The target is a bacterial phage baseplate protein.

Target sequence: MELYPLTLNGLPGPELLAQIEREVSKEKKRPLTDKVSAKCSPRMAYQISARLTLFTTADQETTLAAAREAINTWTRSRQTRLGQDIVPNQIIKVLQVDGVYDVALDMPAKKVLQAHEWAECTAIDVTIAGVSDG

Starting minibinder sequence: NPHGPAHIVIEFGPAARARSRRERRRLYKRILRKIIRVFRSNLPKMSPEERRALERNIRMLEEELRAQ

Co-folded model of the target and the binder:
Amino acid sequence: MELYPLTLNGLPGPELLAQIEREVSKEKKRPLTDKVSAKCSPRMAYQISARLTLFTTADQETTLAAAREAINTWTRSRQTRLGQDIVPNQIIKVLQVDGVYDVALDMPAKKVLQAHEWAECTAIDVTIAGVSDG
Amino acid sequence: NPHGPAHIVIEFGPAARARSRRERRRLYKRILRKIIRVFRSNLPKMSPEERRALERNIRMLEEELRAQ
């Protein structure tokens, strides 16, 4: 039996894993006769790099700040769970805040995770590349 | 839950896999309670910021237990 715990601060350290394995291994009731191992999940690192085109009527500074906040909030929420796929179209949707005409997403590519794998966003680079009347 | 637990994945061994879905769900709950116990035991060792994050994590696991 393999346990892949996740904390809100990320992957557990070796001391926490040892504590979990020891505590769960104390249970001798059926069906827990399998050997217990607490393991660190594989880290699947990715980066977000996106270029925004804004409507000419948008306040550029406010719109960029809103897009950056939206994607930071989204990535932190995703990182509270294991097995979260990396899906470009979901990232593009999040970045489409009011005032954004178009999003060009340079990274990441799509990646489907296994249930026990952990996706971690290690960098976010969102810039204004231009404007459009519509 | 088609998405699995938000904060832990359990890959059951042969003995547990031979059991019913109901029995594996009961085992899952017992394991969650033990993990919560370990997390609670670590609270005194943490900085204020770390403690708040771990308390939130404990609450999420407790909500998962209630939903089972």

Every structure and binding outcome here is a computed prediction, and none has been measured.

What do V9L and E11K do to the binder's strand? Val9 pairs its backbone with target Tyr4 and touches Leu82, Ala115 and His116. Binder Glu11 pairs with the like-charged target Glu2 and contacts Tyr4 and His116.

Result: Predicted affinity is higher, and this design becomes the template, the basis for subsequent changes. Both backbone pairings persist, and Leu9 trades target Leu82 for packing against Tyr4. Elsewhere, binder Glu50 gains a backbone hydrogen bond to target Asn9. Lys11 probably relieves charge repulsion, though neither change is tested alone.

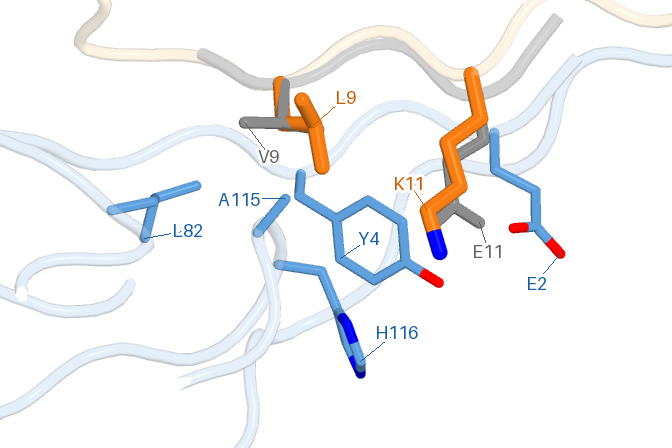
V9L and E11K, with old side chains gray, new ones orange, and target Glu2, Tyr4, Leu82, Ala115 and His116 blue. Throughout, dashed lines are the polar contacts of just the one model drawn; the discussion ignores those that don't recur across predictions.

How does the template respond to A6S and A15Y? Ala6 grazes target Thr80, Arg81 and Leu82, while binder Ala15 makes a backbone hydrogen bond to target Asp34.

Result: The pair is computed to be unfavorable and is dropped. Ser6 pairs its backbone with target Leu82, and Tyr15 adds contact with target Thr33. Contacts lost at target Thr7 and Asn9 may outweigh these gains.

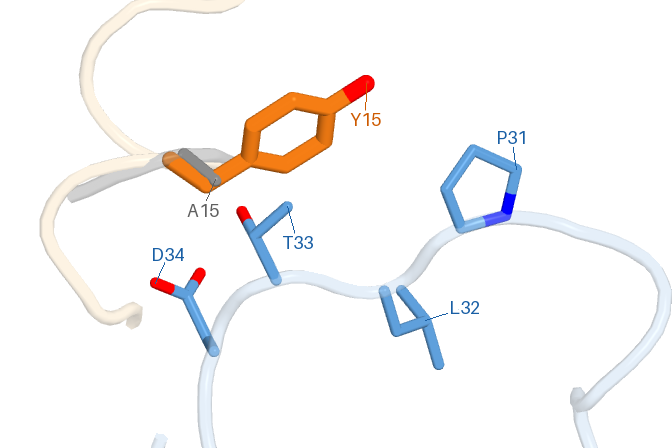
A15Y beside target Pro31, Leu32, Thr33 and Asp34.

What happens with N42H and K45Y in the binder's second helix? Asn42 hydrogen-bonds to target Gln19, which Lys45 only brushes.

Result: Predicted affinity is much lower, so the template stands. His42 keeps the hydrogen bond, Tyr45 finds no lasting contact, and some contacts with target Thr7, Asn9 and Thr80 disappear. The local contacts do not explain so large a drop.

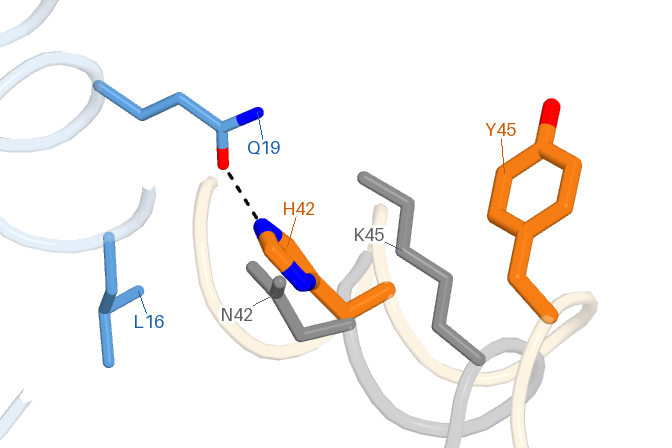
N42H and K45Y with target Leu16 and Gln19.

How do I8M and R30V fare? Ile8 rests on target Pro5, and binder Arg30 forms a salt bridge with target Glu27.

Result: The variant is inferior by the score. Met8 still meets target Pro5, but Val30 has no stable partner, and binder Ala15 and Ala16 lose their bonds to target Asp34. Removing the charge pair plausibly contributes.

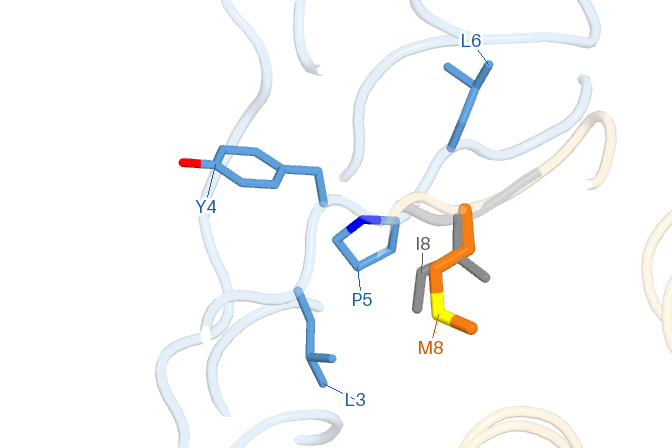
I8M against target Leu3, Tyr4, Pro5 and Leu6.

What follows from L27I and E50K? Leu27 lies against target Met1 and Pro31, while binder Glu50 touches target Asn9 and bonds to it through the backbone.

Result: Predicted affinity is about the same, and the template is retained. Ile27 only skims target Met1, while Lys50 keeps both interactions with target Asn9. A backbone bond need not depend on side-chain charge, which may explain the tolerance.

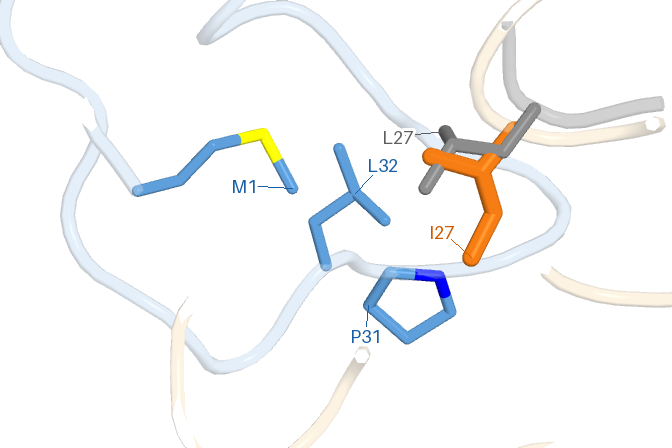
L27I near target Met1, Pro31 and Leu32.

What about E50F and L54T in the binder's third helix? Glu50 bonds to target Asn9, which Leu54 hardly reaches.

Result: This round is computed to be unfavorable. Phe50 touches target Asn9 without the hydrogen bond, and Thr54 remains marginal. Binder Arg56 also leaves target Leu8, suggesting that the helix sits less well.

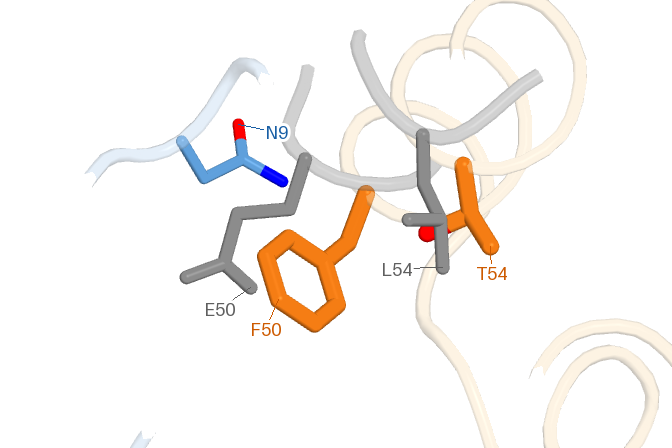
E50F and L54T beside target Asn9.

Where do I8V and G13F lead? Ile8 contacts target Pro5, and binder Gly13, in a loop, lightly touches target Met1 and Asp34.

Result: Predicted affinity is lower than the template's. Val8 keeps its partner and Phe13 reaches target Met1 and Glu2, but binder His7 loses target Thr80, and binder Ala15 loses its bond to target Asp34. The loop may need glycine's flexibility.

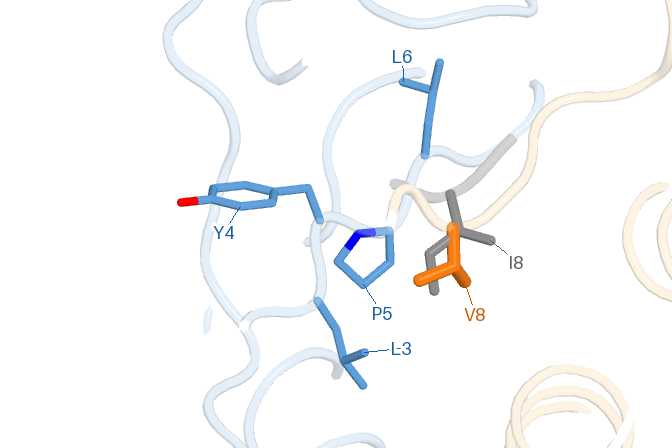
I8V with target Leu3, Tyr4, Pro5 and Leu6.

What is the effect of K11E with R19L? Lys11 pairs with target Glu2 and leans on Tyr4 and His116, while binder Arg19 grazes target Leu32.

Result: By the score, this design is inferior. Leu19 gains target Pro31, but Glu11 loses target His116 and again puts negative charge near Glu2. This supports the repulsion inferred in the first round, although a second change again accompanies it.

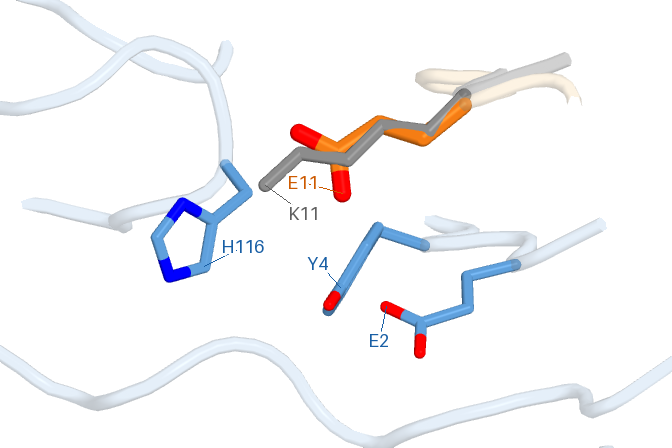
K11E among target Glu2, Tyr4 and His116.

How do L9A and R37M compare with the template? Leu9 nestles against target Tyr4, Ala115 and His116, and binder Arg37 forms a salt bridge with target Glu23.

Result: The changes are computed to be unfavorable. Ala9 keeps its backbone pairing but packs only against target His116, and Met37 scarcely reaches target Glu23. Reduced hydrophobic contact, the missing salt bridge or both could be responsible.

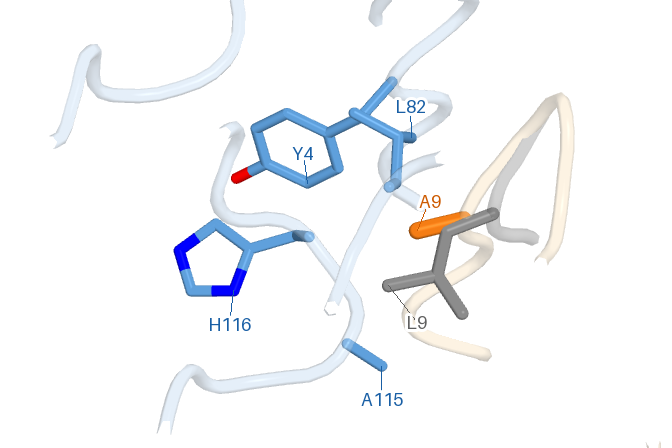
L9A with target Tyr4, Leu82, Ala115 and His116.

What comes of A15F and A16N in the binder's first helix? Both alanines make backbone hydrogen bonds to target Asp34.

Result: Predicted affinity is lower. Asn16 and binder Gly13 bond to target Asp34, but Phe15 makes only glancing contact, and contacts with target Thr7 and Asn9 vanish. The large ring seems to find little to bury itself against.

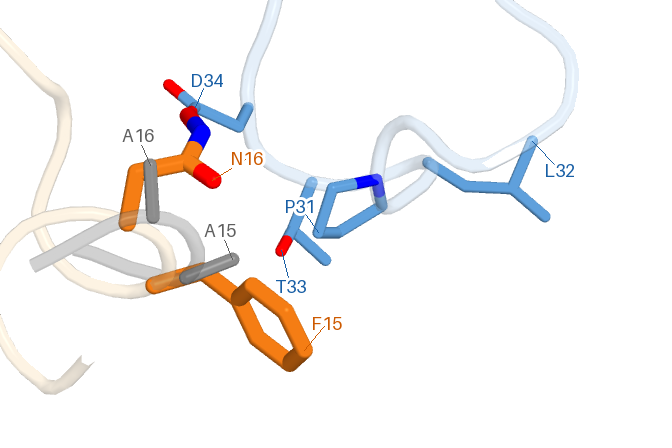
A15F and A16N near target Pro31, Leu32, Thr33 and Asp34.

What if the changes are I8Y and L27N? Ile8 sits on target Pro5, and binder Leu27 on target Met1 and Pro31.

Result: The variant is inferior to the template by the score. The binder shifts, with Tyr8 meeting target Thr80 and Arg81 and Asn27 barely engaged. Binder Leu9 replaces His7 as the backbone partner of target Leu6, suggesting that the strand slips out of register, perhaps to accommodate the ring.

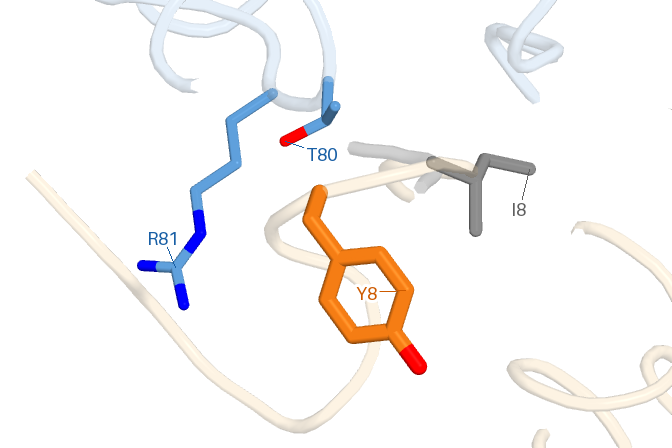
I8Y with target Thr80 and Arg81, the old binder laid onto the new pose.

How does a round of P14A and A53G turn out? Binder Pro14 brushes target Asp34, and binder Ala53 rests against target Leu8.

Result: It is computed to be strongly unfavorable. Ala14 has no persistent contact, Gly53 nearly loses target Leu8, and bonds to target Thr80 and Asp34 are lost. Both changes add backbone flexibility, which may loosen their helices.

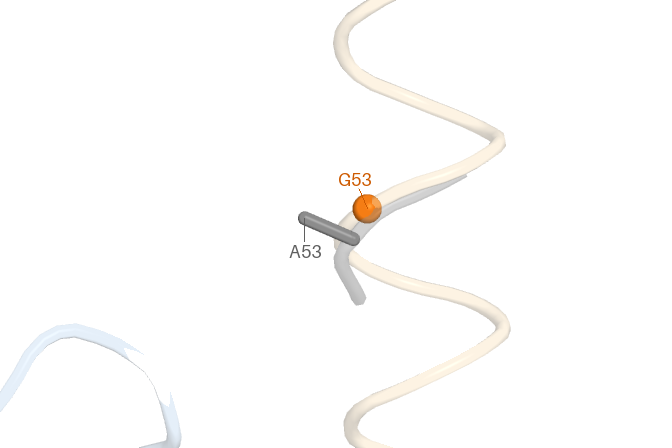
A53G, the old binder laid onto the new pose, with no target residue close enough to draw.

What do A15S and N42L bring? Ala15 bonds through its backbone to target Asp34, and binder Asn42 hydrogen-bonds to target Gln19.

Result: Predicted affinity is far lower. Ser15 bonds to target Asp34, but binder Ala16 no longer does, and Leu42's side chain cannot hydrogen-bond. Both rounds replacing Asn42 fare badly, hinting that its particular fit matters, since histidine retains the bond.

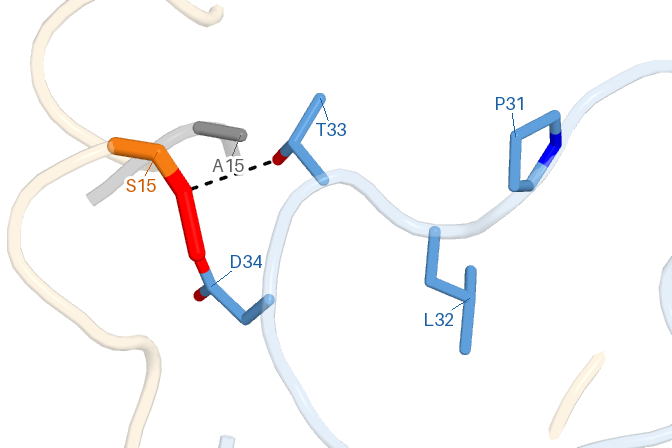
A15S beside target Pro31, Leu32, Thr33 and Asp34.

How does the template take A16V and F39N? Ala16 makes a backbone bond to target Asp34, and binder Phe39 contacts target Thr7 and Leu16.

Result: The pair is computed to be favorable and enters the template. Val16 packs against target Pro31 and Asp34, while Asn39 has no steady partner. The binder shifts, bringing its Pro5 against target Pro5 and Leu16 and its His3 to target Asn9. Removing the phenyl ring may make room for the binder's N-terminal segment, though valine's contribution cannot be separated.

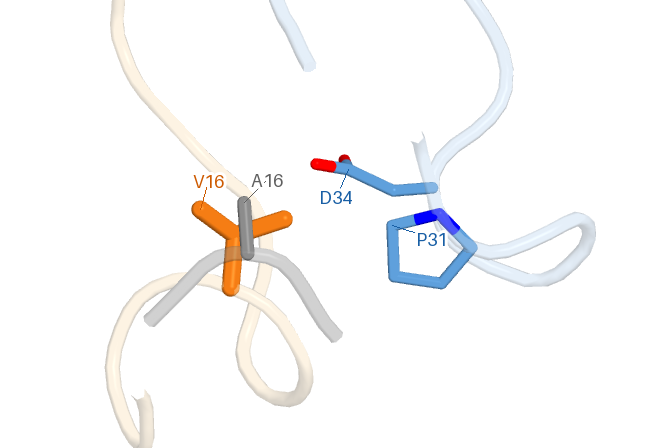
A16V with target Pro31 and Asp34.

What happens with H7P and F12P? His7 pairs its backbone with target Leu6, hydrogen-bonds to Arg81 and touches Leu82, while binder Phe12 lies against target Met1.

Result: The variant is far inferior by the score and is set aside. Its placement is too uncertain to assign contacts. Proline lacks an amide hydrogen and restricts the backbone, so it probably disrupts the strand pairing.

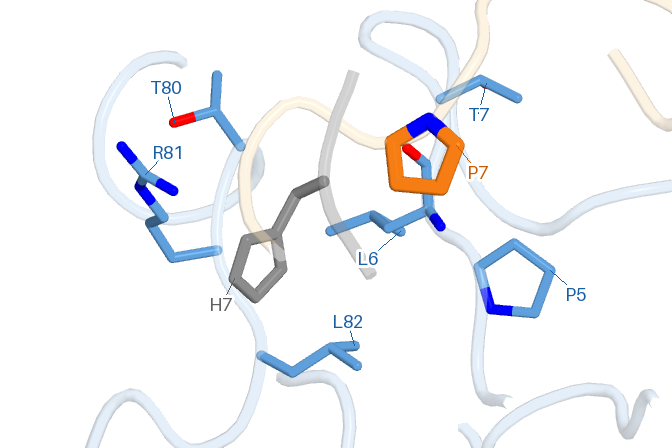
H7P laid onto the earlier design's pose, with target Pro5, Leu6, Thr7, Thr80, Arg81 and Leu82.

What do N1M and G4P do at the binder's N-terminus? Asn1 touches and hydrogen-bonds to target Thr7, while binder Gly4 skims target Thr7 and Leu16.

Result: Predicted affinity is lower, leaving the template in place. Binder Met1 makes no lasting contact and Pro4 just grazes target Leu82. Binder His3 loses its bond to target Asn9, and binder Pro5 moves to target Arg81, suggesting that the changes redirect the segment.

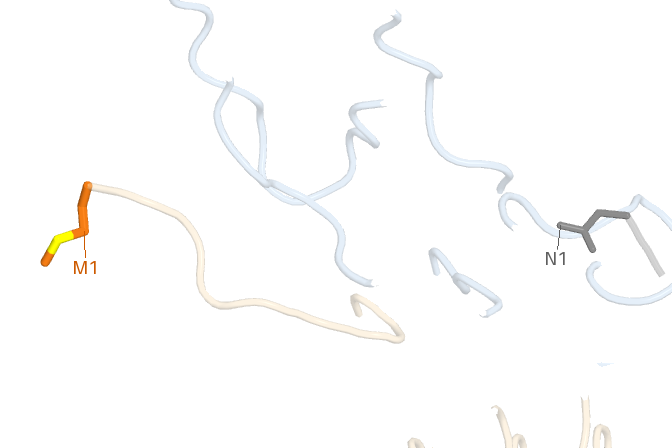
N1M, the old binder laid onto the new pose, with no target residue near enough to show.

The best design overall by prediction carries V9L, E11K, A16V and F39N: NPHGPAHILIKFGPAVRARSRRERRRLYKRILRKIIRVNRSNLPKMSPEERRALERNIRMLEEELRAQ

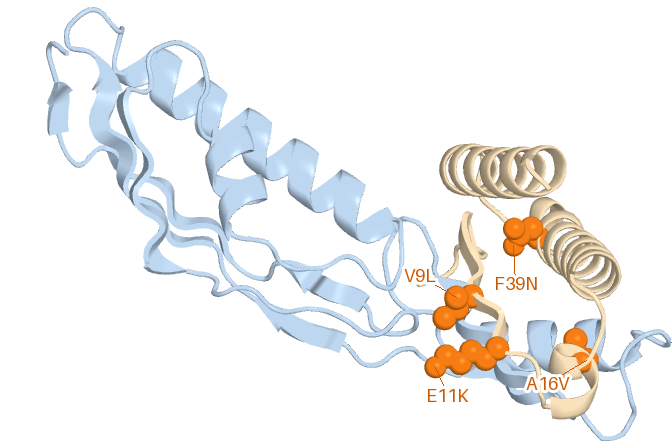
The final complex, with the target pale blue, the binder pale orange and side chains that differ from the start as orange spheres.

The predictions favor a binder strand that pairs with target Glu2, Tyr4 and Leu6. Because all changes come in pairs, individual preferences are inferences. Along that strand they point to His7 near target Arg81, Ile8 on target Pro5, a substantial aliphatic Leu9 against target Tyr4, Ala115 and His116, and Lys11 rather than an acid beside target Glu2.

In the binder's second helix, the favored model places hydrophobic Ile31, Ile35 and Val38 over target Ile20 and Val24. Binder Arg30 and Arg37 meet target Glu27 and Glu23, and the binder's small, polar Asn42 meets target Gln19. Near target Pro31 and Asp34, the predictions favor binder Gly13, Pro14 and a small Ala15. Binder Val16 and Asn39 are favored together, with the N-terminal segment lying against the target.

The predictions argue against proline in the binder's strand, aromatic rings at its positions 8 and 15, glycine in its third helix, and nonpolar replacements for its salt-bridging arginines.